Recognition of a BrnT family toxin by a designed nanobody

The surface covered on this bacterial BrnT family toxin joined a helical stretch near the amino terminus to neighbouring strands and loops, and it mixed aromatic, aliphatic and polar side chains. The binder was a nanobody (VHH) of 116 residues.

Target sequence: MEFRWIEWNVQHIAQHGVEPEEAEEVVLTGVTMKGREDTLIATGPTSEGRFLFVVYKKDGNQVFVITARNMTEKEKRSWRKRYGKKKRRP

Starting nanobody: QVQLQESGGGLVQPGGSLRLSCAASGDISRFFGWGWYRQSPGKQRELVATIDSDGDTNHVYSVKGRFTISRENAKNAWYLQMNSLKPEDTGVYYCHAADYSLKESWGQGTQVTVSS

Predicted starting complex, target first:
């Protein structure tokens, strides 16, 4: 899987304070669902605990991140209920 | 093949306004991101503003509050409204679209000159 970064998408996610590496991590480790117009959405935490909402497209082995932002508190709560482990210790 | 064509450039006094338009033709179904770039004399081309399919926009600091990018879904056209223009905004403005197959489309450029 190869991530493609150009000035457009690097700057577009930088507005939300998201680095390419953070978006990549969530695409690779998060929960994936279908978005609009053949997009994919990955949600979940980075290893540093930051919860992101990442919209991307996939074309063969190539991945192009369109946007990435922090999940809202409501989104994080819903995510933890649906996908999170309910263990107090992992 | 996709072609992008800018319009709306020209000569304007400081404090004036211009609206740039970009019209796209050809197979545009693979676009996911749209933008405007500019190149001032003697400088590298720089990003000015971006917009995505959800309407989320970004504007670089030097133009924030003065420039507004927008997109018209039905015609696949996007715009840059430029207000409160300054001499440092002078340059060639290019419209840009990003294709998820990693191809970028660029317009030919339109000159914007802000001078007394």
């Amino acid at each position: 899987m190869e991530f493609r970064w150009i000035e457009w998408n690097v700057q577009h996610i930088a507005q939300h304070g998201v680095e390419p590496e953070e978006a990549e991590e969530v695409v690779l480790t998060g929960v994936t669902m279908k978005g609009r117009e053949d997009t994919l959405i990955a949600t979940g935490p980075t290893s540093e605990g930051r919860f992101l909402f990442v919209v991307y497209k996939k074309d063969g082995n190539q991945v192009f991140v369109i946007t990435a932002r922090n999940m809202t508190e409501k989104e994080k709560r819903s995510w933890r209920k649906r996908y999170g482990k309910k263990k107090r210790r992992p | 093949q996709v072609q992008l064509q800018e319009s709306g450039g020209g000569l304007v006094q400081p404090g004036g306004s211009l609206r740039l338009s970009c019209a796209a033709s050809g197979d545009i179904s693979r676009f996911f991101g749209w933008g405007w770039y500019r190149q001032s004399p003697g400088k590298q081309r720089e990003l000015v503003a971006t917009i995505d399919s959800d309407g989320d926009t970004n504007h670089v600091y030097s133009v924030k509050g003065r420039f507004t990018i927008s997109r018209e879904n039905a015609k696949n056209a996007w715009y840059l409204q430029m207000n409160s223009l300054k001499p440092e905004d002078t340059g060639v403005y290019y419209c840009h679209a990003a294709d998820y197959s990693l191809k970028e489309s660029w317009g030919q450029g339109t000159q914007v000159t802000v001078s007394s």

The target's helical stretch presented E7, W8, Q11, H12, Q15 and H16, while its strands presented K57, D59, F64 and I66. Structures were computed and every outcome came from a predicted interface score, with nothing measured. Numbering ran sequentially along each chain, following no antibody scheme. Each trial made replacements in the running best nanobody, and only a superior variant was carried forward.

Trial 1. T50D with N58G, both in CDR2, was far inferior to the starting design by the score. Binder T50 had rested against target W8 and H12, hydrogen bonding to the histidine, while binder N58 had lain against target Q15. The variant could not be placed reliably. A carboxylate beside the tryptophan, the lost asparagine side chain or both may have been responsible.

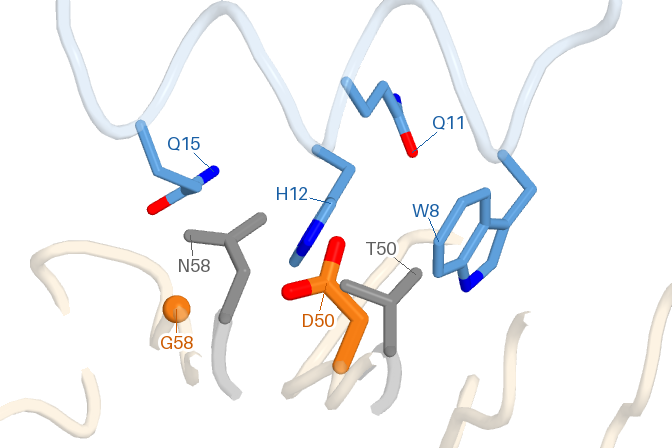
T50D and N58G with target W8, Q11, H12 and Q15, showing old side chains in gray, new ones in orange and target residues in blue. These views use one predicted model apiece and draw its polar contacts as dashes; the discussion ignores those that don't recur across predictions.

Trial 2. G35F in CDR1 with L102R in CDR3 also scored as far inferior. Binder G35 had grazed target W8, and binder L102 had leaned on target R4, Q62 and F64. No dependable complex emerged, but the added ring may have lacked room, and the arginine may have been repelled by target R4.

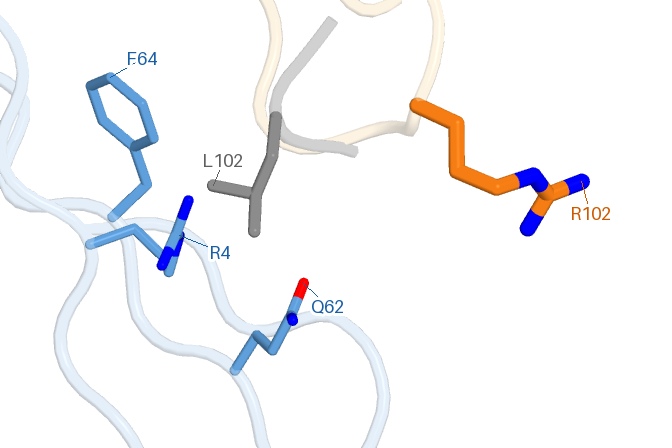
L102R, laid onto the earlier design's pose, with target R4, Q62 and F64.

Trial 3. The CDR2 replacements T50I and D56A were inferior by the score. Isoleucine fitted against target W8, Q11 and H12 but lacked the hydroxyl that had bonded to H12. Alanine gave up the aspartate's hydrogen bonds to target Q15 and H16. Nonpolar contact apparently did not repay these polar losses.

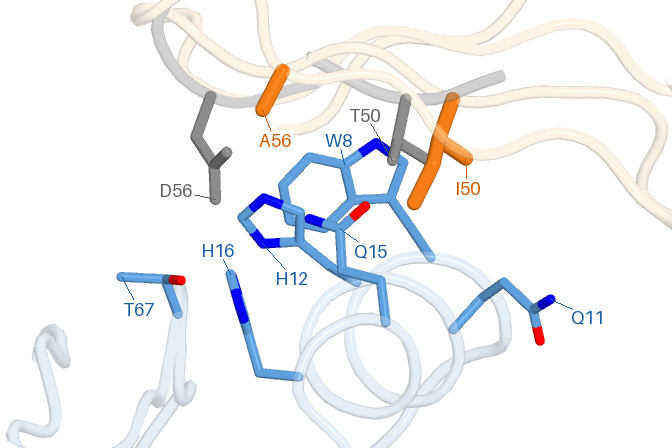
T50I and D56A with target W8, Q11, H12, Q15, H16 and T67.

Trial 4. D54L in CDR2 with S101K in CDR3 proved superior by the score and became the running best. Both original residues had been marginal to the interface. Now leucine met target V55, and lysine formed a salt bridge with target D59. Binder T57 gained a backbone hydrogen bond to target Q15, although some packing against target E7 and Q62 was lost. Either the hydrophobic match or the charge pair could have supplied the gain.

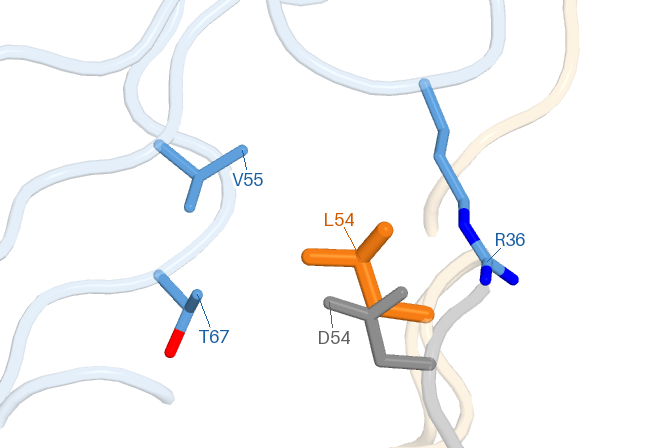
D54L with target R36, V55 and T67.

Trial 5. N58Y with K101Q scored about level with the running best. Tyrosine reached target Q11 as well as Q15, whereas neutral glutamine surrendered the salt bridge to target D59. Binder Y37 also left target E7, and binder D56 lost its bond to target Q15. Gains and losses may have cancelled.

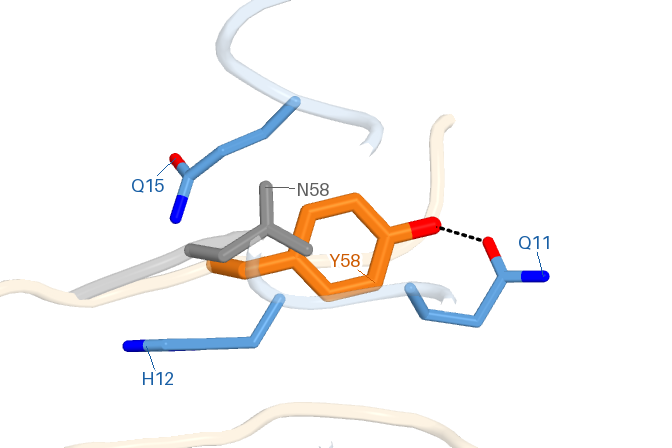
N58Y with target Q11, H12 and Q15.

Trial 6. In CDR1, F32T with G33L gave a variant far inferior by the score. Binder F32 had covered target F64 and I66, and binder G33 had sat at the edge of target W8. With no trustworthy arrangement predicted, the cause remained uncertain: threonine was perhaps too small and polar for the hydrophobic patch, or leucine too bulky for the glycine site.

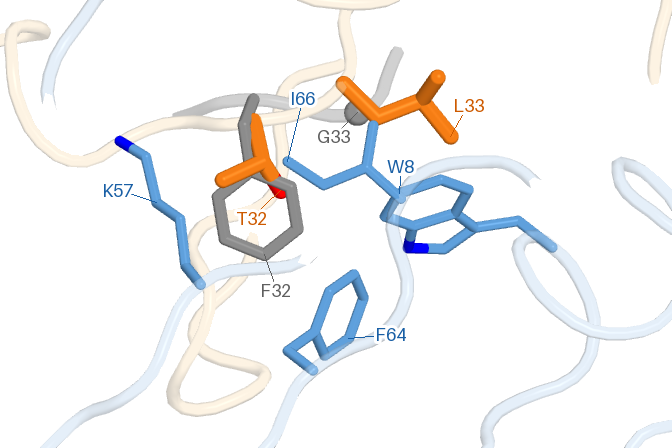
F32T and G33L with target W8, K57, F64 and I66.

Trial 7. D56E with N58S left the score essentially unchanged. The aspartate had hydrogen bonded to target Q15, H16 and T67. The longer glutamate kept the bonds to H16 and T67 and lay along target H12, Q15 and H16. Serine still met target Q15, so the local chemistry was largely conserved.

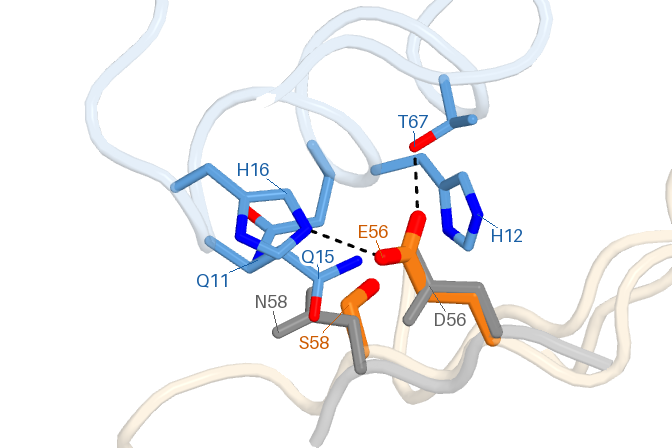
D56E and N58S with target Q11, H12, Q15, H16 and T67.

Trial 8. N58R with L102V was inferior by the score. Arginine kept contact with target Q15 and added hydrogen bonding to target Q11, including its backbone, while valine stayed against target R4 as leucine had. Binder T57, however, lost its backbone bond to target Q15, which suggested that new contacts could come at a neighbour's expense.

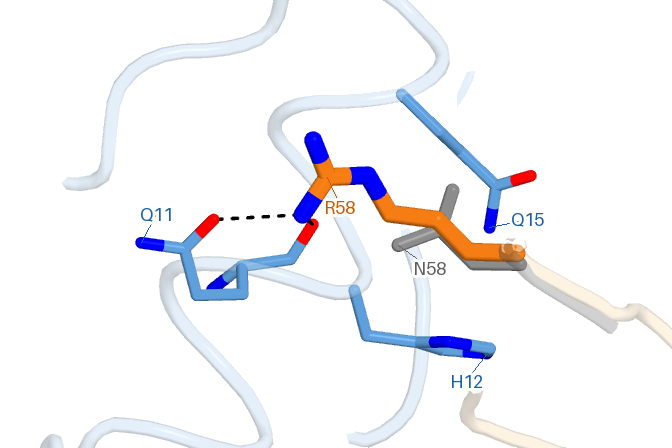
N58R with target Q11, H12 and Q15.

Trial 9. Pairing G35L with N58E produced a far inferior score. The glycine had been near target W8 and the asparagine against target Q15, but their successors could not be located with confidence. As in trial 2, bulk at binder position 35 was a plausible cause, though the new charge could not be excluded.

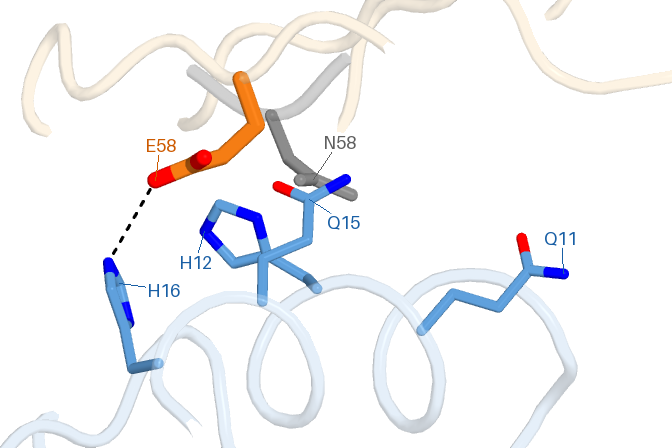
N58E with target Q11, H12, Q15 and H16.

Trial 10. G33S in CDR1 with Y100R in CDR3 was likewise far inferior by the score, and its binding geometry was unresolved. Binder Y100 had lain across target K57 and D59, so arginine may have brought positive charge too near the lysine. Serine may also have crowded the glycine site beside target W8.

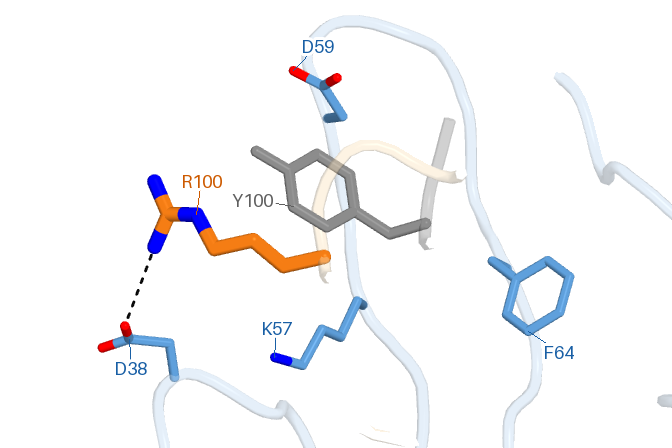
Y100R with target D38, K57, D59 and F64.

Trial 11. L54M with Y100L roughly matched the running best. Methionine preserved contact with target V55, and the new leucine kept target K57 but released D59. At target E7, binder L47 took over from binder Y37. An aromatic ring thus seemed dispensable at binder position 100.

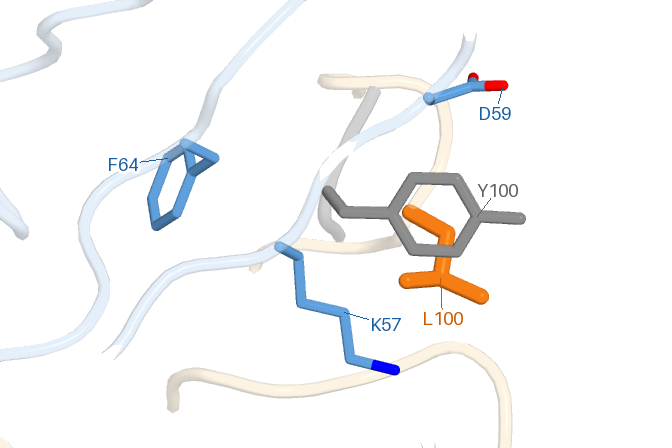
Y100L with target K57, D59 and F64.

Trial 12. F32I with L102I was superior by the score, and both replacements were carried forward. Binder I32 covered target F64 and I66 as phenylalanine had, consistent with a patch that accepted aliphatic and aromatic partners alike. Binder I102 only brushed target R4, where leucine had sat more firmly. These contacts did not explain the improvement.

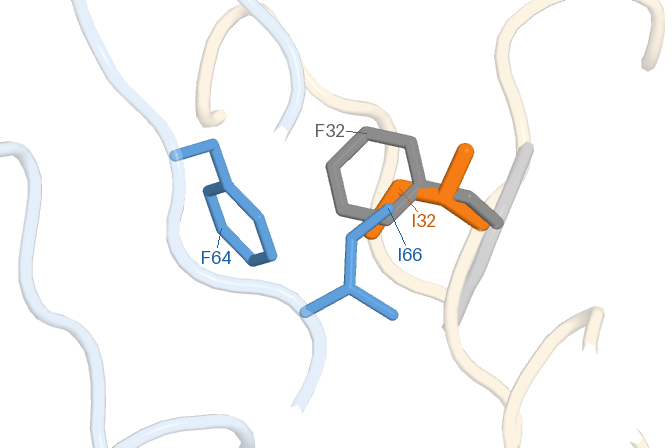
F32I with target F64 and I66.

Trial 13. N58Q in CDR2 with D99V in CDR3 scored as far inferior. Glutamine retained target Q15. The aspartate had scarcely reached target F64, whereas valine made a backbone hydrogen bond to target R4, and binder A98 settled against target W8. The contacts offered no reason for the decline, although the aspartate might have supported the shape of CDR3.

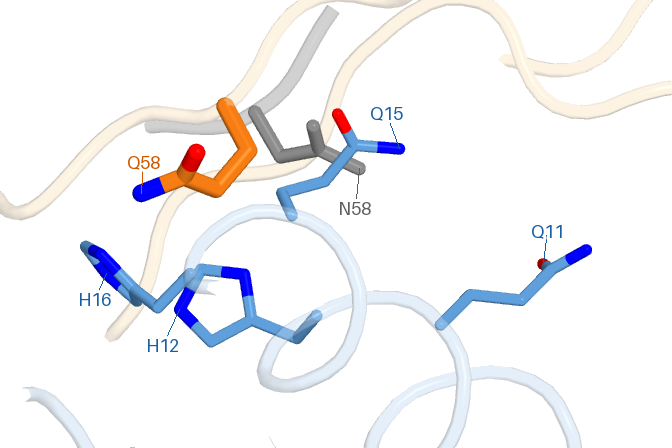
N58Q with target Q11, H12, Q15 and H16.

Trial 14. N58F with K101R made little difference to the score. Phenylalanine extended contact from target Q15 to Q11, and arginine maintained the lysine's salt bridge with target D59, while binder Y37 slipped off target E7. Either basic side chain appeared able to partner the target aspartate.

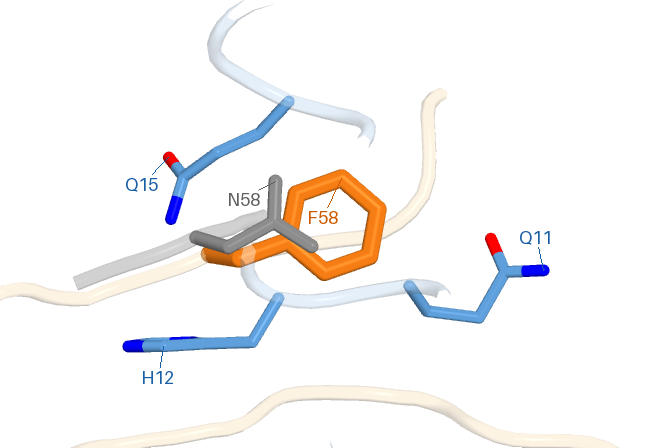
N58F with target Q11, H12 and Q15.

Trial 15. G33S with the CDR2 replacement S53K was far inferior by the score and yielded no credible placement. The original residues had only skimmed target W8 and I66, respectively. Every variant lacking binder G33 had fared badly, suggesting a need for glycine's small size or backbone freedom, though here the long, charged lysine may also have interfered.

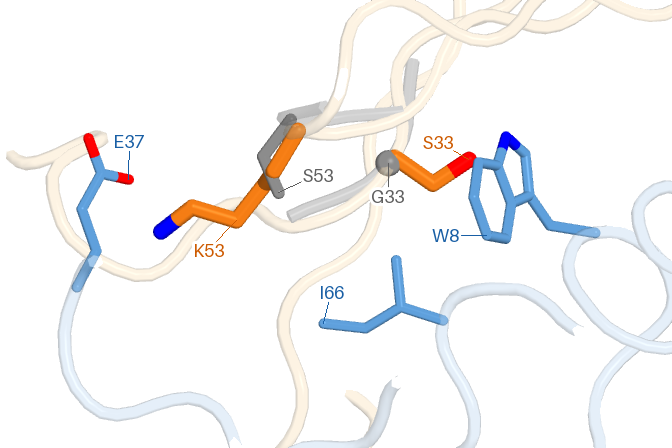
G33S and S53K, laid onto the earlier design's pose, with target W8, E37 and I66.

Trial 16. In CDR3, H96M with Y100K returned a far inferior score. Methionine met target W8 as histidine had, but lysine made only glancing contact with target K57, D59 and F64, where tyrosine had packed. Binder I102 gained target I6 and F64, and binder Y37 lost target E7. Together with trial 10, this hinted that positive charge was unwelcome beside target K57, without clearing the methionine.

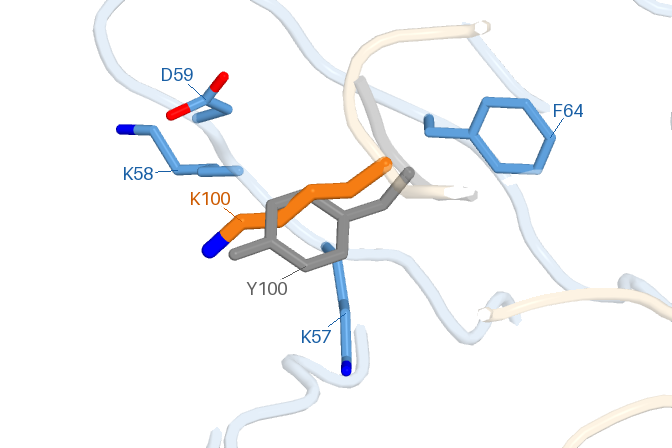
Y100K with target K57, K58, D59 and F64.

Trial 17. N58F with A98I in CDR3 was superior by the score and became the running best. Alanine had hardly reached target I6 and F64, whereas isoleucine nestled against both and against target W8. Phenylalanine again spanned target Q11 and Q15. Binder L47 gained packing and a backbone bond with target E7, and binder I102 reached target K57. Meanwhile binder L54 left target V55, and binder Y100 left target K57 and D59. Since N58F had brought no evident gain in trial 14, fuller hydrophobic packing at position 98 was the likelier explanation, though it was never tested alone.

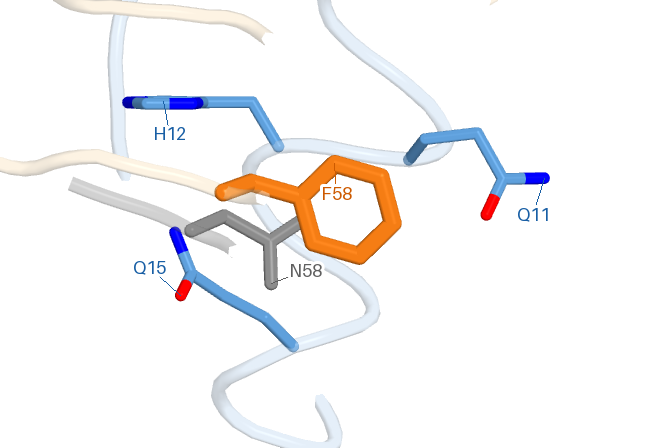
N58F with target Q11, H12 and Q15.

Trial 18. D56E with E104Y in CDR3 proved far inferior by the score. Binder E56 kept the bond to target H16 and added one to target T67. Tyrosine stayed against target I6 but forfeited the salt bridge with target R4. Among other shifts, binder L47 lost its backbone bond to target E7, and binder T50 its packing against target H12. Because D56E had been tolerated in trial 7, suspicion fell on the missing charge pair.

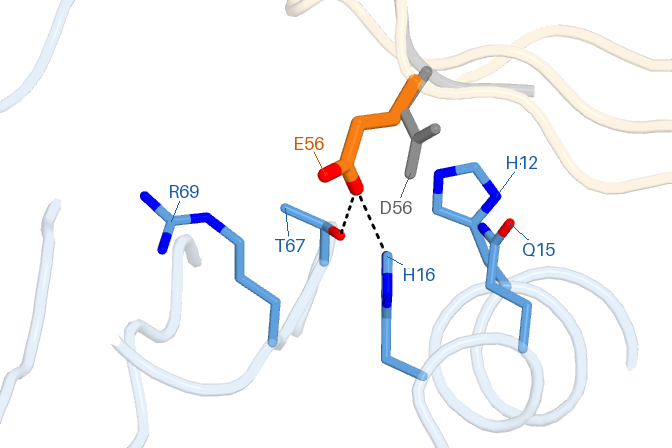
D56E with target H12, Q15, H16, T67 and R69.

Trial 19. S29Y with I32M, both in CDR1, scored on a par with the running best. Serine had lightly touched target E37, and tyrosine found no lasting partner. Methionine covered target K57, F64 and I66 like isoleucine, apparently an equivalent hydrophobic fit. Binder R30 gained a salt bridge with target D38, while CDR3 lost some packing against target K57 and D59.

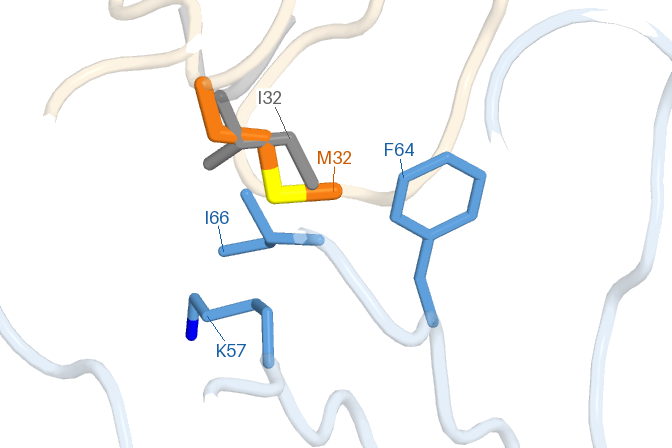
I32M with target K57, F64 and I66.

The best design overall came from trial 17 and carried F32I, D54L, N58F, A98I, S101K and L102I. It was far superior to the start by the score, and its interface was predicted with confidence.

Final nanobody: QVQLQESGGGLVQPGGSLRLSCAASGDISRFIGWGWYRQSPGKQRELVATIDSLGDTFHVYSVKGRFTISRENAKNAWYLQMNSLKPEDTGVYYCHAIDYKIKESWGQGTQVTVSS

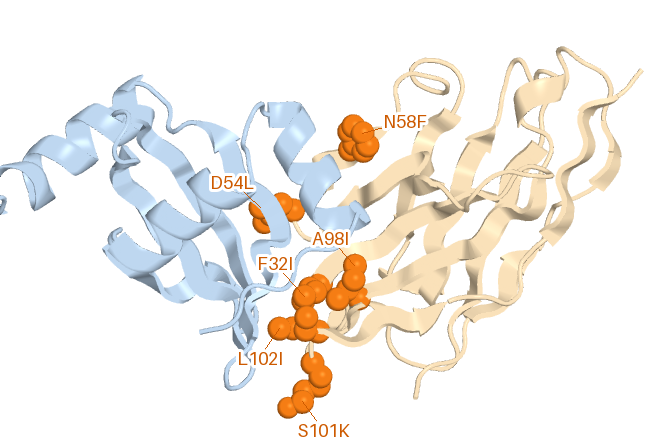
The final complex, with the target in pale blue, the binder in pale orange and side chains that differ from the start as orange spheres.

The predictions favored a hydrophobic centre with matched charges around it. Binder position 32 suited isoleucine, methionine or phenylalanine against target F64 and I66, and isoleucines at binder positions 98 and 102 extended the cover towards target I6, W8 and R4. A basic side chain at binder position 101 paired with target D59, and glutamate at binder position 104 with target R4.

Along the helix, the favored design kept polar binder T50 and D52 bonded to target H12, and an acid at binder position 56 bonded to target H16. Binder W34, Y37, L47 and H96 held the target's E7 and W8 through packing and backbone bonds. Binder position 58 accommodated an aromatic ring across target Q11 and Q15, though smaller neutral residues also served.

The predictions disfavored variants that replaced binder G33 or G35, put positive charge at position 100, or removed binder T50, D99 or E104. Each of those changes came with a second replacement, so these cautions remained inferences.